# Substitutions at the interface of a minibinder designed against VirK

The starting design was an 84-residue helical minibinder, modelled against the strands and adjoining loops of the VirK protein from Pseudomonadota.

Target sequence: MKSMLPALLGILLATTANAANDSHLLATFPQIELALNAGKQVGVMVDLSLCTPANADTPPTKTRGGLRIDGYRITSDGTLAFADQHFTIDRDGKPILQFLRYQIRLDGDAELTMVVFNMPSYERKGTSLAYKCAISHGLSFFAPQ

Starting binder sequence: FAEEVKNQRRVANYFLGKDPAVSAQLDKFMEFLYEVAKSASPEEQRAVREFADAIIKIGQLVDDPAEALEELKELEAQARAYLS

Structure prediction before any mutation:
């Protein structure tokens, strides 16, 4: 009886470790599209330090984040488009409403754009920010197996 | 509640207000939602929010004005049928 305890513990730990590794990287546009078409929950990890500012008004940043794709579309040119919005606090502690748009092209190039509105005035804050990223370079996609 | 629709209209105008045909369709649609919102039941308020959110999604996700216009027209027809 005592000699079986280590084996049972090892099995339970291995089972837990396997569950923690069930998501897998979607490294190409077709893999992402297939996962979405299958109704899978696709997660996105964002690391803007790996992206390049796309216009003169966009400062570089090290912002990191994540989302699950809740709604998306494939536009007529084959671009995967999805979005997110946040009611949050800016660096000065002021409330803002933040809209993010993600566009993933068939060739794996991607763009994140952001526009911000001040709250409660609903006046636009600053200009649109844009970052050039790529699949697995600033925007990483994952699905459960 | 009606003030929430006004706020969403401002956001929708930011995304959809550049093309004259799209903007005209947006104005027509948002006026309808605002009229419903003035005396909306709780169920109608939820529906108005969902339609306004869908309008904003069209503006965020559809770059081509002709496609956006067609989607707005289809969505407005659904809203008018649902909300009477």
């Amino acid at each position: 009886m005592k000699s079986m305890l280590p084996a049972l513990l090892g099995i339970l730990l291995a089972t837990t470790a396997n569950a923690a590794n069930d998501s897998h990287l979607l490294a190409t546009f077709p893999q992402i599209e297939l996962a979405l078409n299958a109704g899978k929950q696709v997660g996105v990890m964002v690391d803007l330090s790996l992206c390049t500012p796309a216009n003169a008004d966009t400062p570089p940043t090290k912002t990191r984040g994540g989302l699950r794709i809740d709604g998306y579309r494939i536009t007529s040119d084959g671009t995967l488009a999805f979005a997110d919005q946040h009611f949050t606090i800016d660096r000065d502690g002021k409330p803002i409403l933040q809209f993010l748009r993600y566009q993933i092209r068939l060739d794996g190039d991607a763009e994140l754009t952001m526009v911000v509105f001040n709250m409660p005035s609903y006046e636009r804050k600053g200009t649109s920010l844009a970052y050039k990223c790529a699949i697995s370079h600033g925007l990483s996609f994952f699905a459960p197996q | 509640f009606a003030e929430e629709v006004k706020n969403q209209r401002r956001v929708a105008n930011y995304f959809l207000g550049k093309d004259p045909a799209v903007s005209a369709q947006l104005d027509k649609f948002m006026e309808f939602l605002y009229e419903v919102a003035k005396s909306a039941s709780p169920e109608e308020q939820r529906a108005v929010r969902e339609f306004a959110d869908a309008i904003i999604k069209i503006g965020q996700l559809v770059d081509d004005p002709a496609e956006a216009l067609e989607e707005l027209k289809e969505l407005e027809a659904q809203a008018r049928a649902y909300l009477s």

On binder helix 1, V11, Y14 and F15 covered a hydrophobic patch formed by target F99, V115 and F117. Helix 3 lay against target A81, F82, A83 and F99, while binder D63 and E71 formed salt bridges with target R101 and R73, respectively. All structures and outcomes here are model predictions, plausible but untested by experiment.

## Round 1: Q60W + V62W

Tryptophans replaced binder Q60, which touched target A83 and made a backbone hydrogen bond with target R101, and binder V62, which rested on target R73. Computed binding went down. No reliable pose emerged; two large rings may have crowded the site.

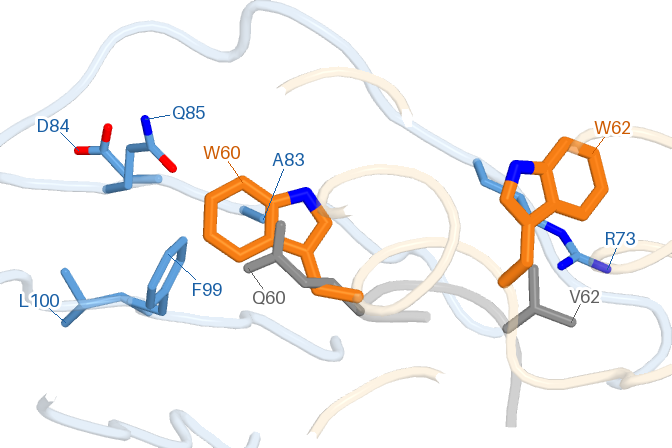
Q60W + V62W near target R73, A83 and F99, with old side chains gray, new ones orange and target residues blue. Dashes in these pictures mark polar contacts in a single prediction; only those that persist from model to model count as bonds in the text.

## Round 2: L61F + E67R

Binder L61 sat against target R73, A81, F82 and A83, while binder E67 grazed target S76. The variant underperformed the starting design in silico. Its placement was uncertain, leaving added bulk and charge reversal both possible causes.

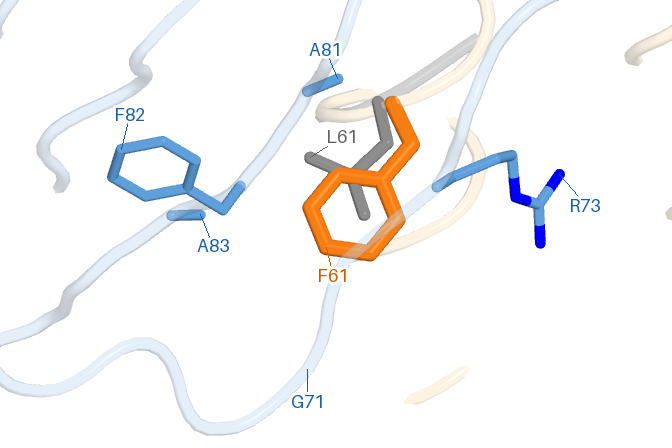
L61F beside target R73, A81, F82 and A83.

## Round 3: V11T + F15L + D63E

Binder V11 and F15 both touched target F99, the latter also reaching target V115, and binder D63 paired with target R101. The substitutions were predicted to diminish binding. The complex was poorly defined, though reduced hydrophobic coverage may have contributed.

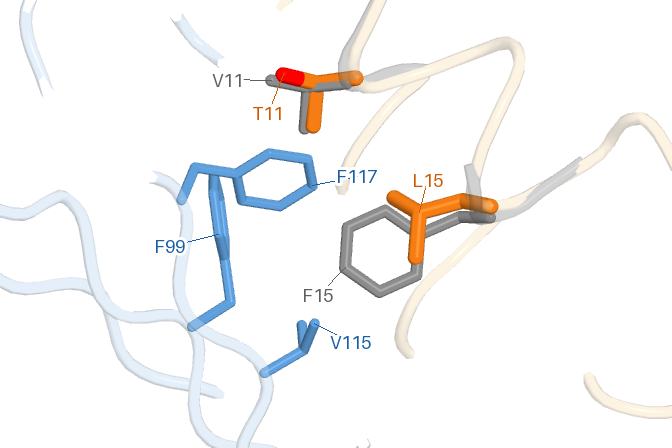
V11T + F15L, overlaid on the earlier design's pose, near target F99, V115 and F117.

## Round 4: V62I

Binder V62, in the loop after helix 3, leaned on target R73. Isoleucine outperformed valine in silico, and this variant became the current lead. I62 kept that contact, and binder E67 gained a hydrogen bond to the backbone of target S76, suggesting that the extra carbon helped seat the loop.

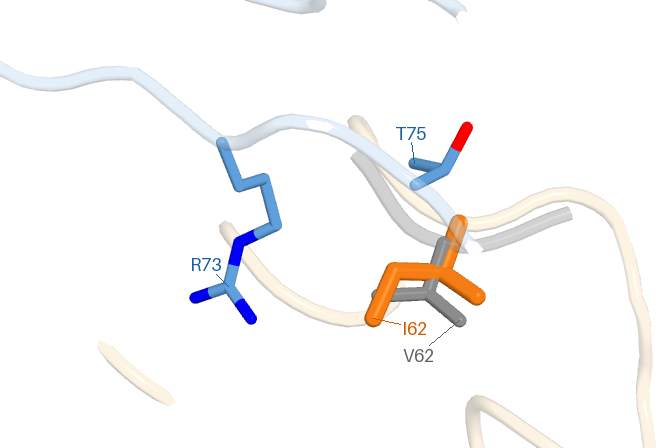
V62I beside target R73 and T75.

## Round 5: N7R + Q60L

Binder N7 touched target Y122, while binder Q60 met target F99 and R101. Computed binding went up, and both substitutions were kept. R7 lay along target S121 and Y122 and hydrogen-bonded to the P120 backbone, while L60 contacted target A83 and F99. Binder E4, Q8 and R10 also gained contacts with target Y122 or E123. Arginine's reach and leucine's nonpolar surface may each have helped.

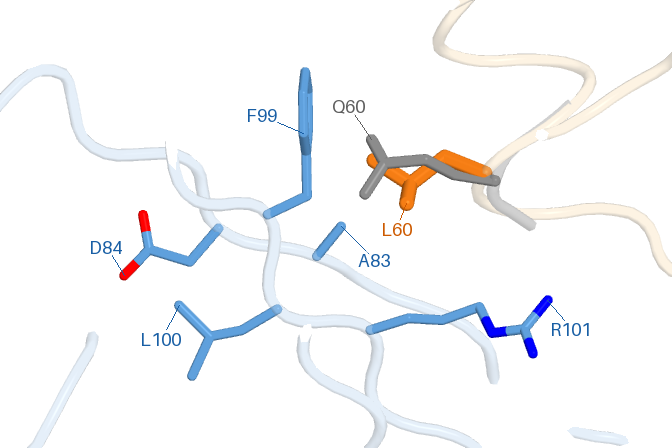
Q60L near target A83, F99 and R101.

## Round 6: E4Y + E71I

Binder E4 hydrogen-bonded to target Y122, and binder E71 formed a salt bridge with target R73. Replacing both was expected to reduce affinity sharply. No dependable pose remained, suggesting that at least one carboxylate helped anchor the binder.

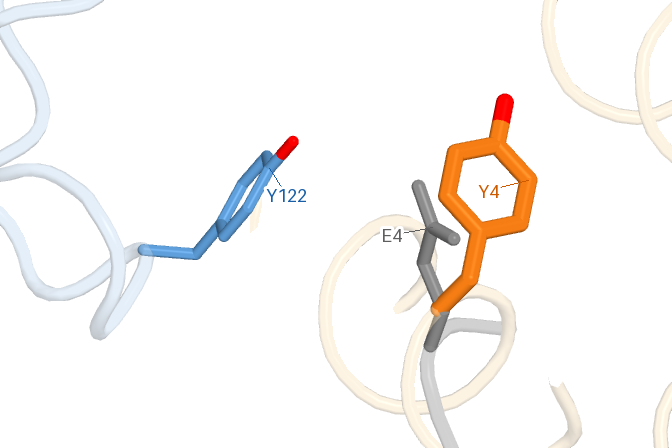
E4Y beside target Y122.

## Round 7: I58V

Binder I58 only brushed target R73. With valine, computed binding was essentially unchanged, and the current lead stood. V58 made no persistent contact, consistent with a peripheral position, and a new salt bridge from binder E67 to target R73 brought no evident gain.

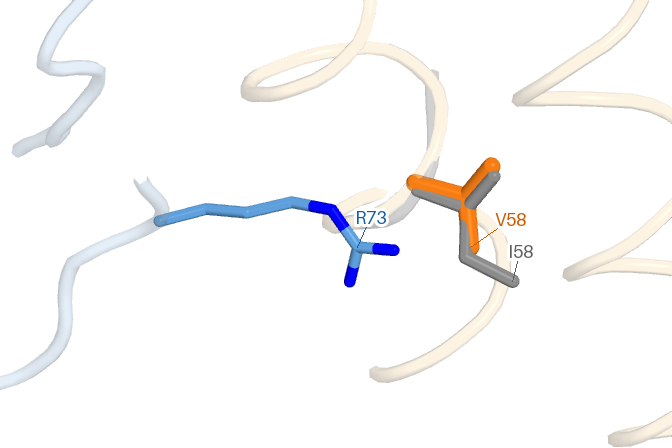
I58V near target R73.

## Round 8: E4D + R7A + L60P

Binder E4 and R7 engaged the target loop around Y122, and binder L60 touched target A83 and F99. Computed binding went down steeply. D4 hardly reached the loop, A7 kept only target Y122, and binder R10 and E67 lost polar contacts. P60 retained leucine's partners, but proline may have strained helix 3 while the shorter side chains loosened the hold of helix 1.

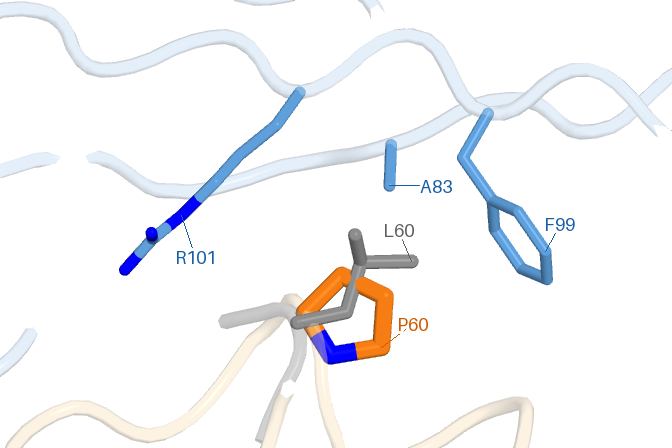
L60P near target A83, F99 and R101.

## Round 9: A54G + D63H

Binder A54 had no lasting target contact, whereas binder D63 paired with target R101 and hydrogen-bonded to target Q103. The pair was predicted to boost binding and was carried forward. H63 rested on target T75 and T79 and hydrogen-bonded to target D77, so its polar ring plausibly suited that patch. G54 stayed off the interface but may have adjusted helix 3, where G59 gained a backbone hydrogen bond with target R101 and binder L61 left target R73.

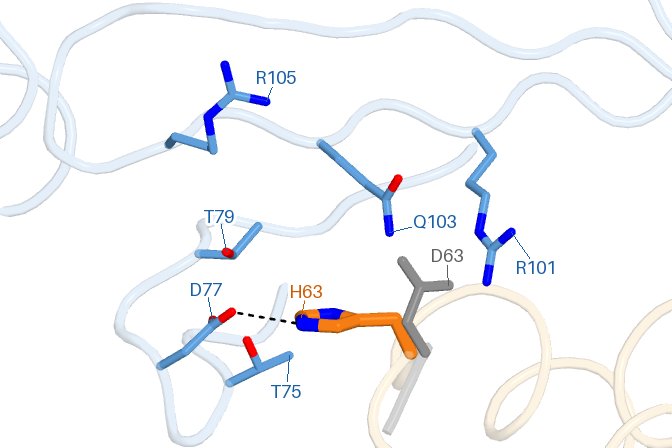
D63H among target T75, D77, T79, R101 and Q103.

## Round 10: D27G

Binder D27, on helix 2, did not engage the target. Glycine left computed binding about level and was not kept. It likewise made no stable contact, which probably explains the indifference.

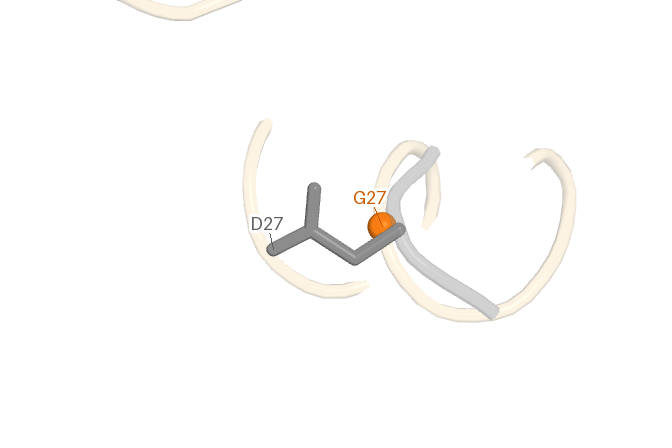
D27G, with no target residue near enough to draw.

## Round 11: R10N + Q25E

Binder R10 contacted target S121 and Y122 and formed a salt bridge with target E123; binder Q25 had no regular partner. The variant matched the current lead in silico without replacing it. N10 hydrogen-bonded to the backbone of target S121 and Y122, perhaps offsetting the lost salt bridge. E25 remained unengaged.

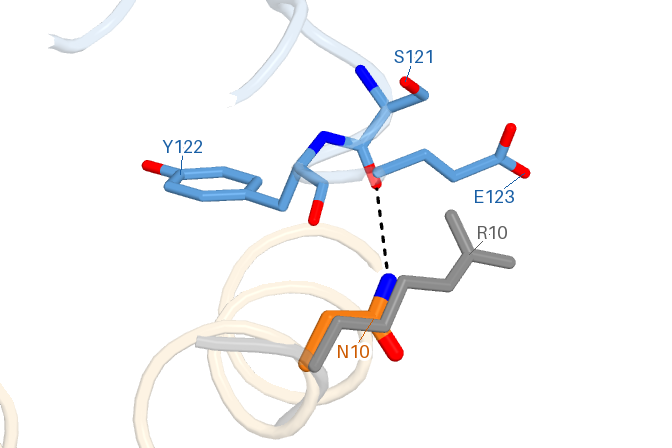
R10N beside target S121, Y122 and E123.

## Round 12: Q8Y + L16F + H63D

Binder Q8 touched target Y122, binder L16 lay outside the interface, and binder H63 met target T75, D77 and T79. The combination underperformed in silico. Y8 kept its partner and F16 found none, while D63 returned to target R101 and Q103. Binder G59 and L60 lost their backbone hydrogen bonds with that arginine, making position 63 a likely contributor.

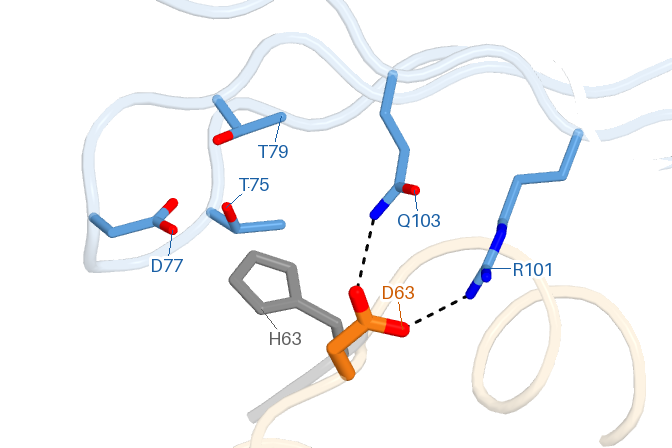
H63D among target T75, D77, T79, R101 and Q103.

## Round 13: R10Y + I56Y + E67H

Binder R10 spanned target S121 to E123, binder I56 touched target F99, and binder E67 hydrogen-bonded to target S76. These substitutions were predicted to diminish binding greatly. Y10 kept only target Y122, Y56 still met target F99, and H67 disengaged. Losing polar contacts at two target loops probably outweighed any aromatic packing.

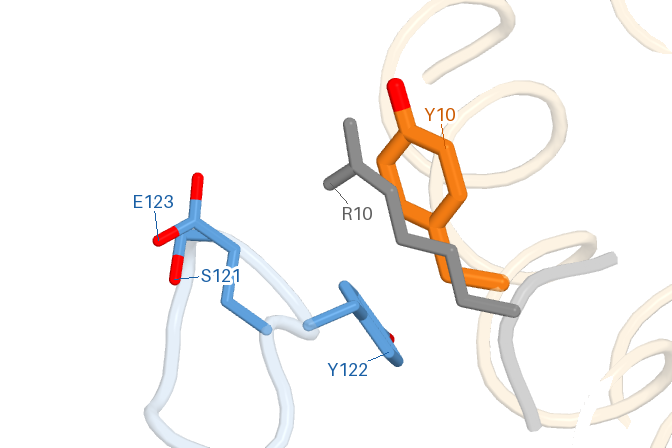
R10Y beside target S121, Y122 and E123.

## Round 14: S23A + A52V + K57R

Binder S23 and A52 lacked consistent target contacts, and binder K57 skimmed target Q85. Together the substitutions were expected to enhance affinity, and all three entered the current lead. R57 only grazed target G71, the other two stayed clear, and binder L61 regained target R73. These small shifts do not readily explain the gain.

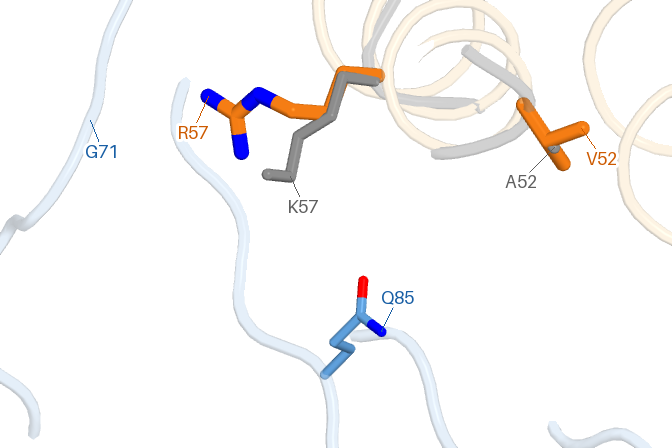
A52V + K57R, with target G71 and Q85.

## Round 15: R10N + N13D

Binder R10 held the target loop from S121 to E123, while binder N13 had no steady partner. Computed binding barely moved, and neither substitution was retained. D13 added no contact, but N10 again hydrogen-bonded to the backbone of target Y122, suggesting that the salt bridge was replaceable.

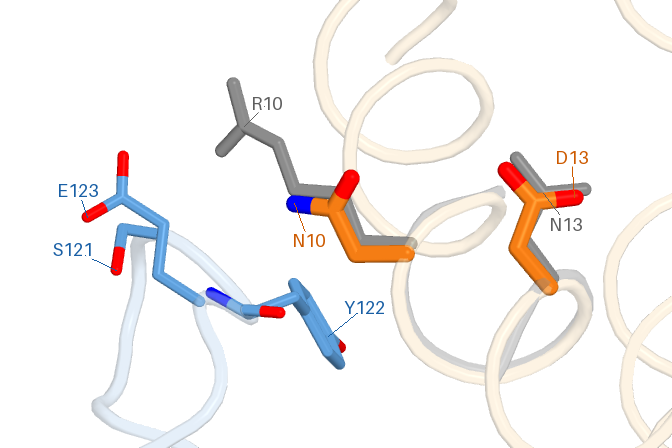
R10N + N13D, with target S121, Y122 and E123.

## Round 16: L60Q + H63D

Binder L60 contacted target A83, F99 and R101, and binder H63 contacted target T75, D77 and T79. Restoring the starting residues sent computed binding down. Q60 kept the same partners, whereas D63 switched to target R101 and Q103. This again pointed to histidine's value, although burying a polar glutamine could also have been costly.

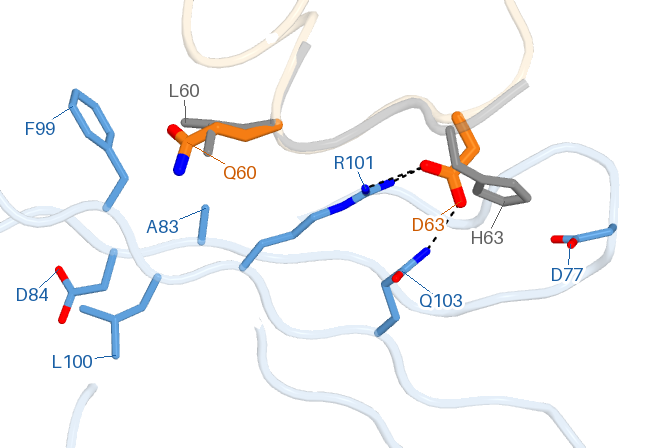
L60Q + H63D near target D77, A83, F99, R101 and Q103.

## Round 17: L61F + I62D + H63N

Binder L61 touched target R73, A81 and F82, binder I62 shared that arginine, and binder H63 occupied the patch around target D77. The set was expected to reduce affinity. F61 traded target A81 for A83, D62 formed a salt bridge with target R73, and N63 moved to target Q103. Binder E67 also lost its bond to the target S76 backbone. The new charge pair apparently could not offset the disrupted packing.

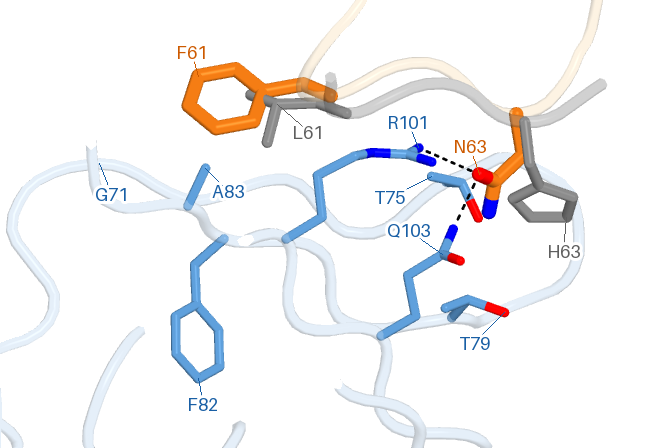
L61F + H63N near target T75, T79, F82, A83 and Q103.

## Round 18: R10Y + Y14L

Binder R10 engaged target S121 to E123, and binder Y14 lay on target V115, F117 and R124. The variant underperformed in silico by a wide margin. Y10 again lacked arginine's polar contacts, while L14 kept the same partners but may have covered them less fully. Either change could have been responsible.

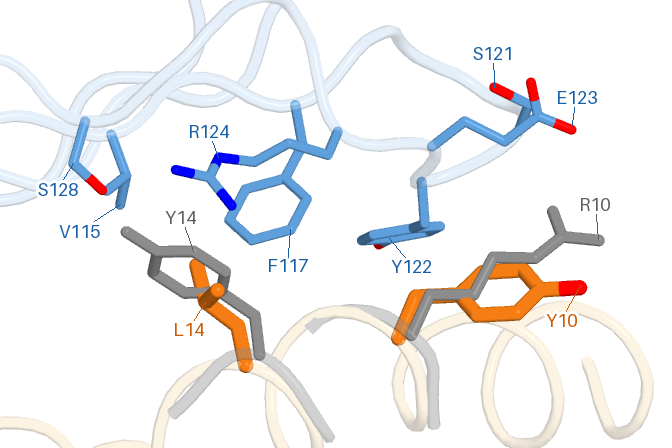
R10Y + Y14L near target V115, F117, Y122, E123 and R124.

## The final design and what the predictions favor

The best design, from round 14, carried N7R + S23A + A52V + A54G + K57R + Q60L + V62I + D63H. It far outperformed the start in silico, with a confidently modelled interface.

Final binder sequence: FAEEVKRQRRVANYFLGKDPAVAAQLDKFMEFLYEVAKSASPEEQRAVREFVDGIIRIGLLIHDPAEALEELKELEAQARAYLS

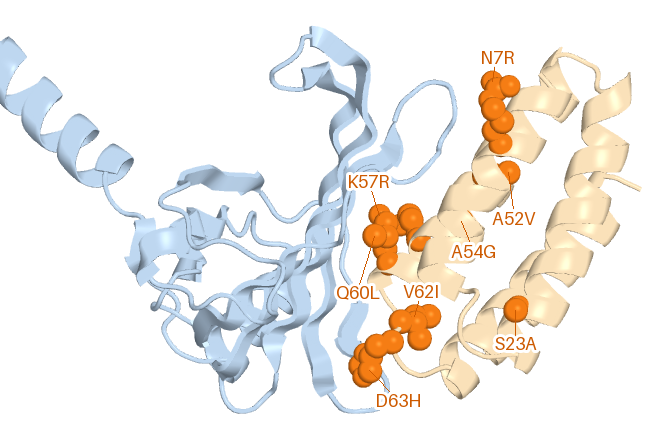
The final complex, with the target pale blue, the binder pale orange and side chains that differ from the start as orange spheres.

The predictions favor a hydrophobic center with polar edges. Binder V11, Y14, F15, I56 and L60 supply nonpolar or aromatic cover for target A83, F99, V115 and F117, while medium aliphatic side chains at binder 61 and 62 suit the surface around target R73.

At one edge, the target loop from P120 to E123 appears to prefer long polar side chains such as binder E4 and R7, with arginine or asparagine at position 10. At the other, the model favors binder H63 against target T75, D77 and T79, and glutamates at binder 67 and 71 for target S76 and R73.

Variants with bulky aromatics at binder 60 to 62, proline at 60, tyrosine at 10, or shortened or nonpolar replacements for the polar anchors were disfavored. Only V62I showed a predicted gain on its own; the other preferences are inferred from contacts and combined substitutions.